# Fitting a nanobody to a bacterial plasmid maintenance system killer protein

The site on this bacterial plasmid maintenance system killer protein mixes greasy and aromatic side chains with acids and bases, spread over helices, loops and strands. A binder has to cover the nonpolar patches without burying their charged neighbours unpaired.

Target sequence: MIINFKCKETEKVFKGEHSKKFSPDVAKTGKRKLDMLHASYKEQDLRVPPANRFEKLQGDLKGFYSIRINDQFRLIFQFRDGNAYNAYIDDYHK

Starting nanobody (VHH): QVQLVESGGGLVQAGGTLKLSCAASGSVSIEYTAAWYRQAPGKQRELVASILEDGFKYYADSVKGRFTISKDNAENTLYLRMNSLKPEDTAVYYCKAVQVEGNELESYWGQGTQVTVSS

Co-folded model of the target and the binder:
């Protein structure tokens, strides 16, 4: 389950509250992905469906993972022992 | 050793009600983030409901409108009220707490309590 968030705007999306940072479409899809992350018990739960483009990040983000929201945004988080930490929606625009 | 103890499980007829409790003791607290999970035979453990430090509640779609999570920080106890129980709710129910320990977040599990719903 998600334990905490890196930013308040992502937390608002999870709670179904209005976010000034994200468009309605990004917030709707982001909420669905956050709910999927919160319901995940094991890392392998995040590999399905393939459209998640589940990825283990490297370098300075070692220990972080990403799943796709759309072509511009990803949900970034740490995942350990069935818990997600420091979750945030990131703009990978360009 | 065991710092989370679930109680309140049992055998109940479909449509019935149960209230589960999870008493935390020792150095473990339910104040930060706590949750109920369940595991039916042959299935993966799944999240049922969670409650954040600020009181925000989340429910799995399969239990929305039927189950209510709550906590009492003063009693260090997490609750799950289960109404309109169905045979599909038959599982071992586990309490989980996550808390701050130094600069880390650690999670703790109870031993589980059996809920059996007969048709």

The structures and outcomes below all came from modelling, and none was checked at the bench. Numbering is sequential along each chain, not by an antibody scheme. Every edit was on the nanobody, and each variant was built on and compared with the incumbent, the best design up to then.

## 1. Phe56Glu/Val98Ser

Phe56 in CDR2 lay against target Phe14 and Lys15, while Val98 in CDR3 touched target Ile3. Predicted binding was greatly reduced, and no reliable pose emerged. Replacing both nonpolar side chains with polar ones probably sacrificed packing, though the cost could not be divided between them.

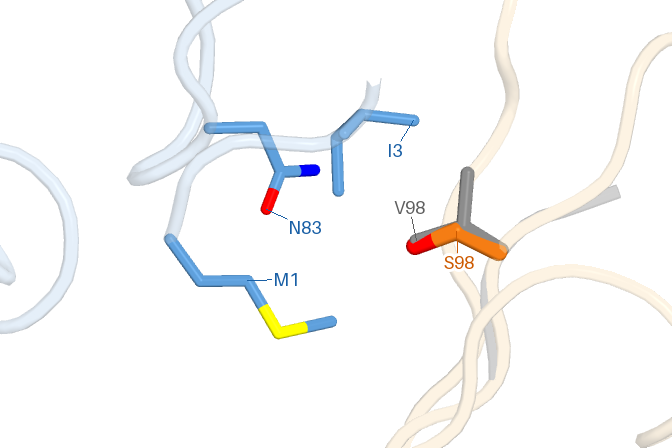
Val98Ser overlaid on the earlier pose near target Met1, Ile3 and Asn83, with the old side chain gray, the new one orange and target residues blue. Dashes in these pictures mark polar contacts in a single prediction; the text counts only contacts that most of the models share.

## 2. Phe56Asp/Ser107Arg

The Phe56 ring, which covered target Phe14 and Lys15, was replaced together with CDR3 Ser107, which grazed target Asn83. This variant badly underperformed in silico and could not be placed with confidence. An acid might seem a natural partner for the target lysine, but it offers little nonpolar surface. The bulky arginine may also have contributed.

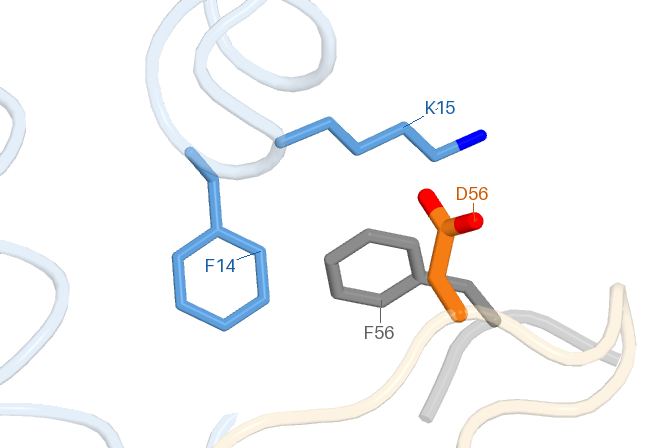
Phe56Asp beside target Phe14 and Lys15.

## 3. Tyr32Leu/Lys96Phe

Tyr32 in CDR1 rested on target Ile3, and Lys96 in CDR3 lay along target Met1 and hydrogen-bonded to Asn83. Predicted affinity was much lower. Leu32 made no lasting contact. Phe96 reached target Met1, Ile3 and Asn83, and nanobody Thr33 gained a hydrogen bond to the Ile3 backbone. These gains apparently could not replace the tyrosine contact, the lysine's hydrogen bond, or both.

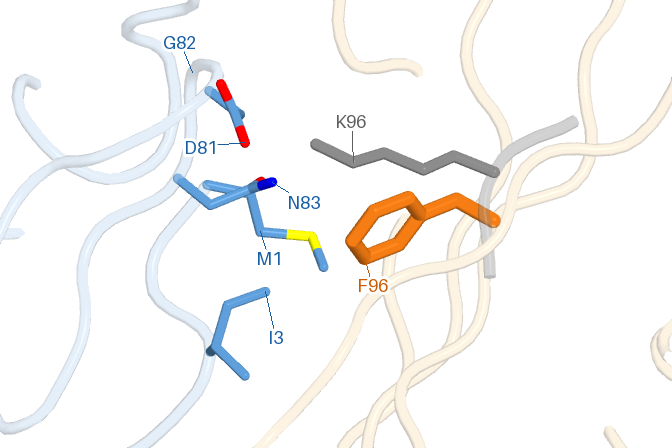
Lys96Phe among target Met1, Ile3 and Asn83.

## 4. Thr33Lys/Phe56Gly

Thr33 in CDR1 sat against target Met1, and Phe56 against target Phe14 and Lys15. The variant was far inferior by the score, with no dependable pose. Glycine removed the ring altogether, while a long, charged lysine may have crowded the target's N-terminus.

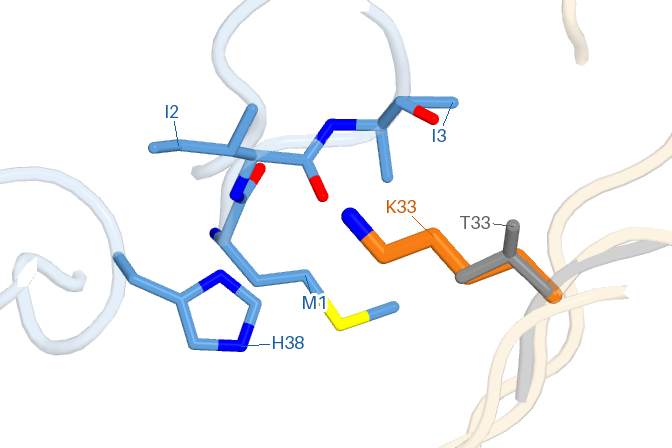
Thr33Lys overlaid on the earlier pose near target Met1, Ile2 and Ile3.

## 5. Ser50Tyr

Ser50 in CDR2 formed a hydrogen bond with target His38. This single edit was predicted to make the nanobody bind much more weakly, and the model found no convincing arrangement. Tyrosine also has a hydroxyl, but holds it much farther from the backbone, so it likely both lost the bond and overfilled the space.

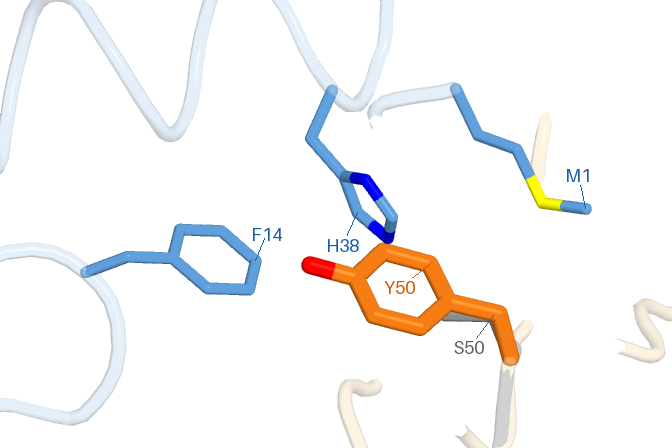
Ser50Tyr overlaid on the earlier pose near target Met1, Phe14 and His38.

## 6. Thr33Ser

Thr33, which packed against target Met1, was trimmed by a methyl group. Predicted binding was improved, and this variant became the incumbent. Ser33 only brushed target Met1 and Ile3, so added contact did not explain the gain. Perhaps the smaller side chain let its neighbours settle more comfortably.

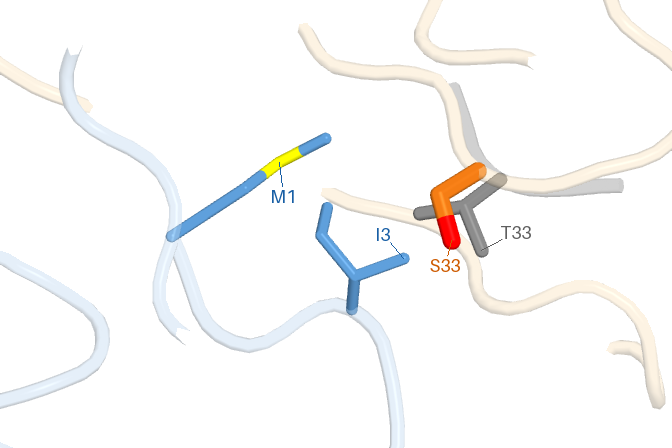
Thr33Ser near target Met1 and Ile3.

## 7. Ser107Asp

In the new incumbent, Ser107 hydrogen-bonded to target Asn83. With aspartate there, predicted affinity was far lower. Asp107 kept that bond, so the contacts did not account for the drop. The cost of stripping water from a carboxylate, or repulsion from nearby target Asp81, could have been responsible.

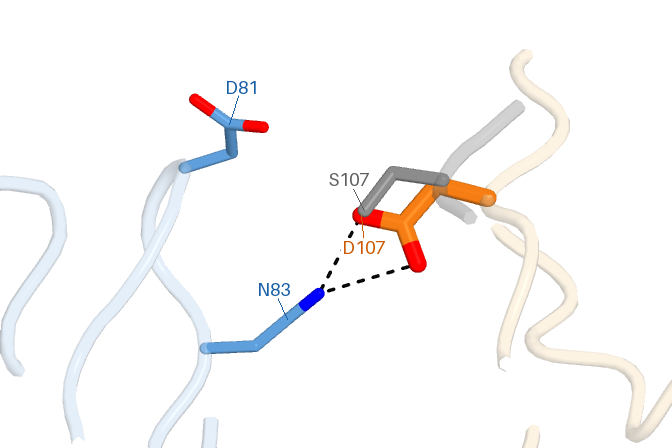
Ser107Asp near target Asp81 and Asn83.

## 8. Phe56Tyr/Leu105Phe

Phe56 covered target Phe14 and Lys15, and Leu105 in CDR3 lay against target Ile3 and Tyr85. The variant outperformed the incumbent in silico, and both edits were carried forward.

Tyr56 preserved the packing and added a hydrogen bond to the target Phe14 backbone, although nanobody Tyr58 lost touch with Phe14. Phe105 met the same partners as leucine with a broader, flatter face. Either the new bond or the larger ring could have supplied the gain.

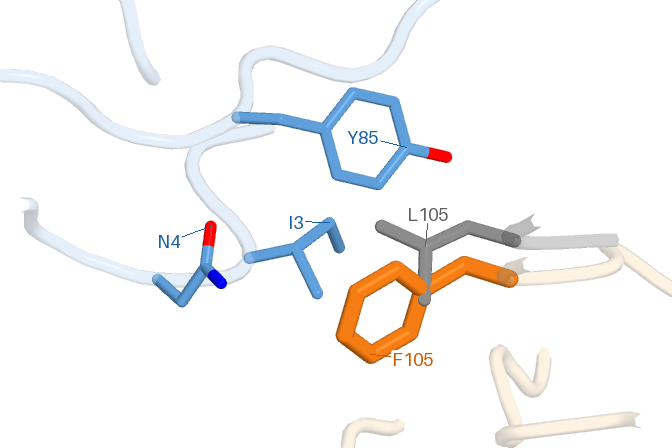
Leu105Phe beside target Ile3, Asn4 and Tyr85.

## 9. Tyr58Leu/Ser107Phe

Tyr58 in CDR2 leaned on target Asp35 and His38, while Ser107 bonded to target Asn83. Predicted binding was sharply reduced. Leu58 touched target Phe14 and His38, and Phe107 touched target Met1, Ile3 and Asn83 without the hydrogen bond.

Elsewhere, nanobody Tyr56 lost both its bond and its packing with target Phe14, nanobody Phe105 left target Tyr85, and nanobody Glu106 approached the like-charged target Asp81. The new contacts seemed to come at the price of disturbing the wider interface.

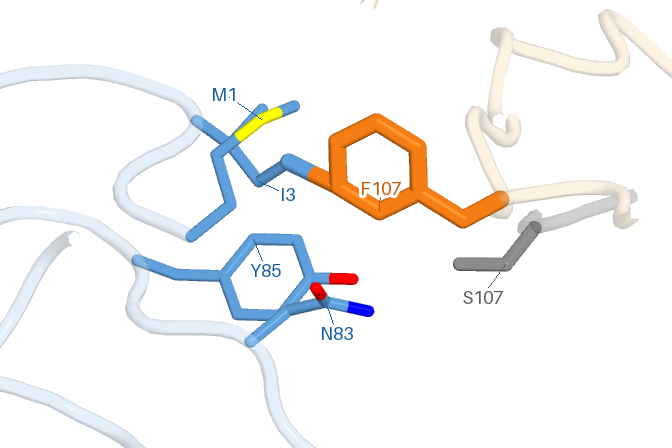
Ser107Phe among target Met1, Ile3, Asn83 and Tyr85.

## 10. Ser33Asp/Glu104Arg

Ser33 lightly touched target Met1 and Ile3, whereas Glu104 in CDR3 had no consistent partner. The pair was inferior by the score. Asp33 skimmed target Met1, Ile2 and Ile3, Arg104 found no partner either, and nanobody Tyr37 gained contact with Met1. A charge beside those nonpolar residues was plausibly unfavourable, though an indirect effect of the charge reversal remained possible.

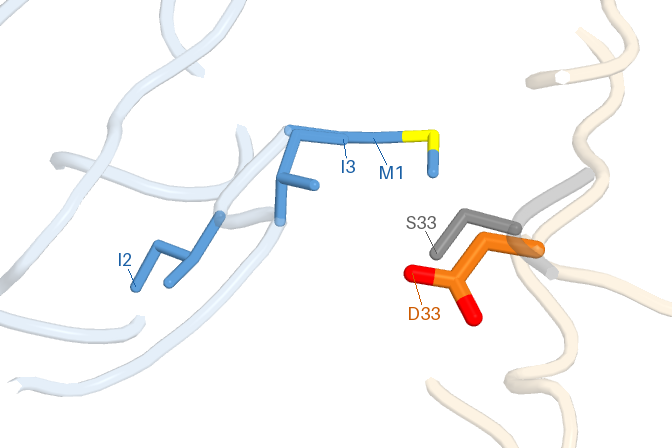
Ser33Asp near target Met1, Ile2 and Ile3.

## 11. Ser33Gly

This edit removed the side chain that brushed target Met1 and Ile3. Predicted affinity was lower, and Gly33 retained only a faint contact with Met1. Since serine had also outperformed threonine in silico, the position seemed to suit a small side chain, with glycine perhaps leaving a gap or loosening CDR1.

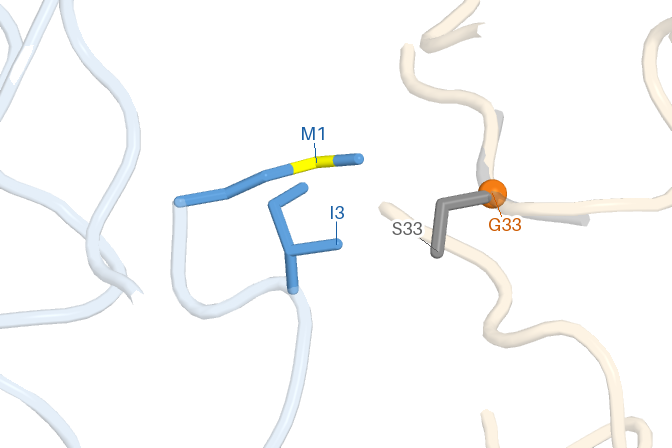
Ser33Gly near target Met1 and Ile3.

## 12. Asp54Pro/Phe105Leu

Asp54 in CDR2 formed a salt bridge with target Lys15, despite lying close to target Glu11. Phe105 rested on target Ile3 and Tyr85. The variant was predicted to bind far more weakly. Pro54 merely grazed Lys15, while Leu105 kept both partners. Losing the salt bridge was a likely cause, but proline's backbone constraint and the smaller side chain at 105 could also have mattered.

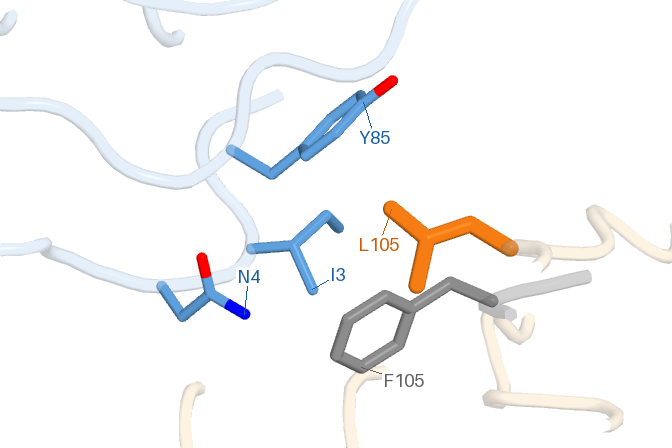
Phe105Leu beside target Ile3, Asn4 and Tyr85.

## 13. Leu52Phe/Tyr58Phe

Leu52 in CDR2 only just reached target Ile2 and Phe14, and Tyr58 lay against target Asp35 and His38. Predicted affinity was higher, making this pair part of the incumbent.

Phe52 packed against target Phe14 and His38, Phe58 kept the tyrosine's partners, and nanobody Tyr32 gained a hydrogen bond to the target Ile3 backbone. Filling the space beside two target rings was an attractive explanation, although neither edit was tried alone.

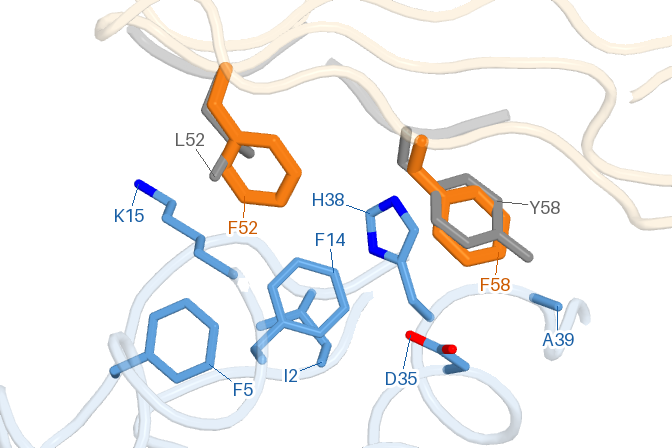
Leu52Phe/Tyr58Phe among target Phe14, Lys15, Asp35 and His38.

## 14. Tyr56His/Phe105Met

Tyr56 packed against target Phe14 and Lys15 and bonded to the Phe14 backbone. Phe105 now spanned target Ile3, Asn4 and Tyr85. Predicted binding was greatly reduced.

His56 held only Lys15, and Met105 lost Asn4. Nanobody Tyr32 also lost its backbone bond, and framework Gln44 parted from target Lys42. Histidine was probably too short to stand in for tyrosine, and flexible methionine may have covered its patch less well.

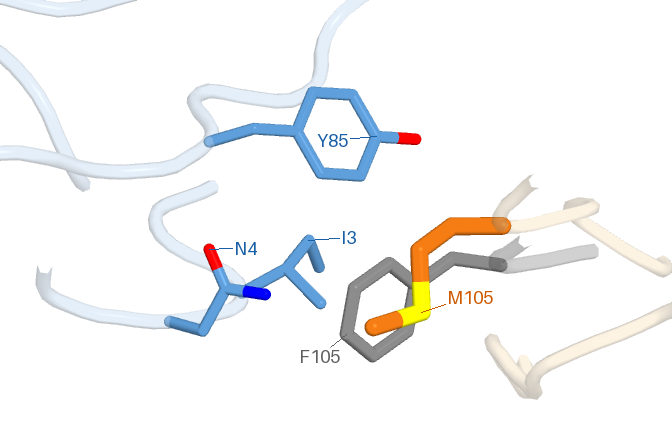
Phe105Met beside target Ile3, Asn4 and Tyr85.

## 15. Asp54Tyr/Phe58Asn

Asp54 paired with target Lys15 near Glu11, and Phe58 lay on target Asp35 and His38. In silico, the variant underperformed by a wide margin. Tyr54 made no persistent contact, while Asn58 touched target Phe14 and His38.

The nanobody's Tyr32 bond disappeared, as did packing of its Gln44 on target Lys42 and its Leu47 on target Ala39. Removing both a salt bridge and a ring apparently outweighed any relief from Glu11 repulsion.

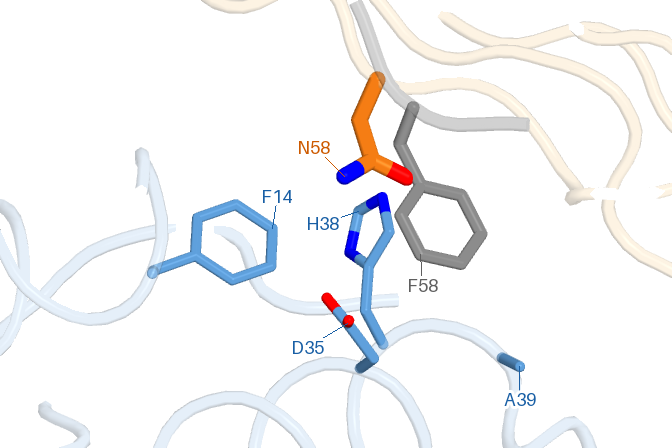
Phe58Asn among target Phe14, Asp35, His38 and Ala39.

## 16. Tyr32Leu/Phe105Asn

Tyr32 hydrogen-bonded to the target Ile3 backbone, and Phe105 covered target Ile3, Asn4 and Tyr85. Predicted affinity was much lower. Leu32 again made no stable contact, and Asn105 kept only Tyr85.

Nanobody Gln44 lost its packing on target Tyr41 and Lys42, and nanobody Tyr56 lost its backbone bond. Releasing Ile3 from two sides may have loosened the whole pose.

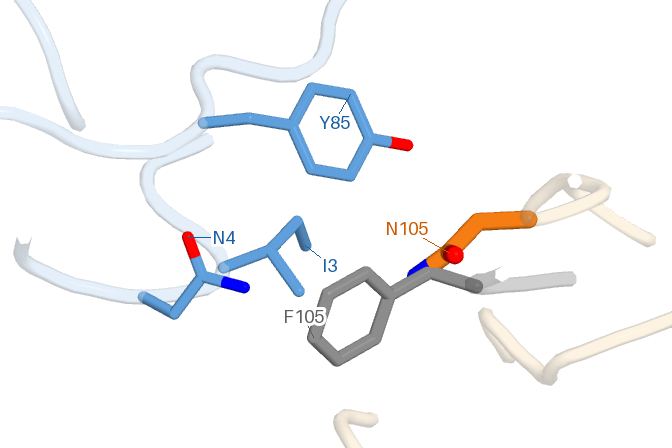
Phe105Asn beside target Ile3, Asn4 and Tyr85.

## 17. Ala35Asn/Phe105Leu

Ala35 in CDR1 sat against target Met1, and Phe105 against target Ile3, Asn4 and Tyr85. The variant was far inferior by the score and yielded no trustworthy pose. Leucine at 105 had been compatible with a defined pose before, so suspicion fell mainly on the larger, polar asparagine crowding Met1.

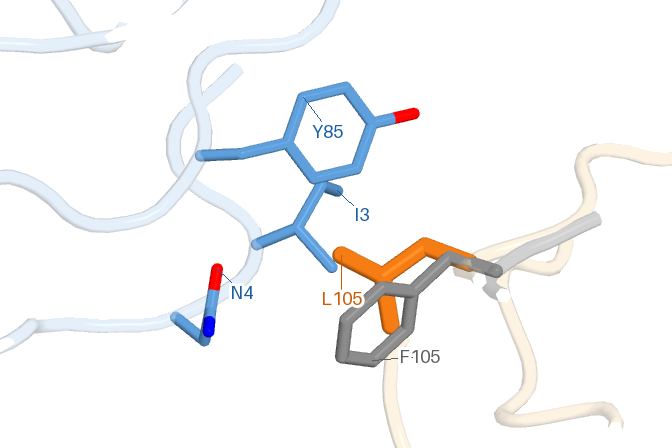
Phe105Leu overlaid on the earlier pose near target Ile3, Asn4 and Tyr85.

## 18. Val98Asn

Val98 packed against target Ile3. Predicted binding was essentially unchanged, and the incumbent kept its valine. Asn98 still touched Ile3, suggesting that this position tolerated a polar side chain of similar size. That also hinted that Phe56Glu had been the costlier edit in the first variant, although serine at 98 was never tried alone.

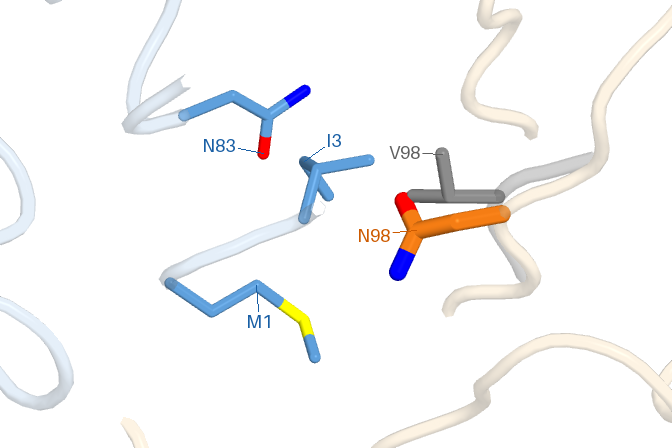
Val98Asn near target Met1, Ile3 and Asn83.

## What the predictions favor for this target

The best design was variant 13, carrying Thr33Ser/Leu52Phe/Phe56Tyr/Tyr58Phe/Leu105Phe. It was predicted to bind far more tightly than the starting nanobody, with a confidently modelled interface.

Final sequence: QVQLVESGGGLVQAGGTLKLSCAASGSVSIEYSAAWYRQAPGKQRELVASIFEDGYKFYADSVKGRFTISKDNAENTLYLRMNSLKPEDTAVYYCKAVQVEGNEFESYWGQGTQVTVSS

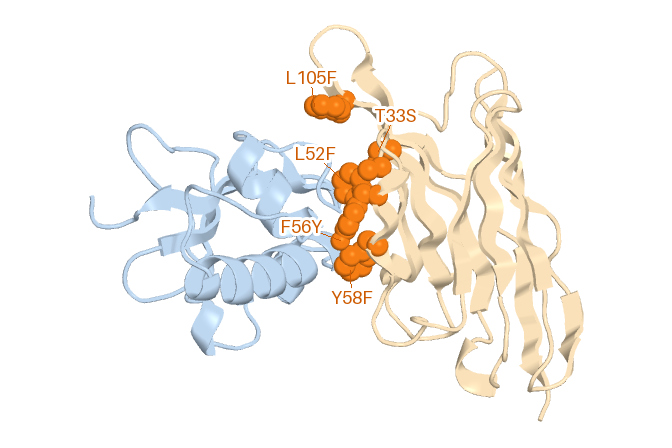
The final complex, with the target pale blue, the nanobody pale orange and side chains that differ from the start as orange spheres.

Over target Phe14, Lys15, Asp35 and His38, the predictions favored aromatic CDR2 residues: Phe52, Tyr56 and Phe58. Beside them sat two short polar side chains, Ser50 bonding to target His38 and Asp54 pairing with target Lys15.

Around target Met1 and Ile3, the preferred design had small residues at nanobody positions 33 and 35, Tyr32 bonding to the target backbone, and Phe105 extending to target Asn4 and Tyr85. Its Lys96 and Ser107 both bonded to target Asn83, while position 98 accepted valine or asparagine. Framework Tyr37, Gln44, Arg45 and Trp109 packed against target Tyr41, and Leu47 against target His38 and Ala39, but these were never varied.

The clearest things to avoid, each shown by a single edit, were tyrosine at 50, aspartate at 107 and, less severely, glycine at 33. Paired edits also argued against giving up the rings at 32, 56, 58 and 105, or the acid at 54. Overall, the predictions favored broad rings on the target's nonpolar patches, small side chains where room appeared tight, and keeping the existing hydrogen bonds and salt bridge.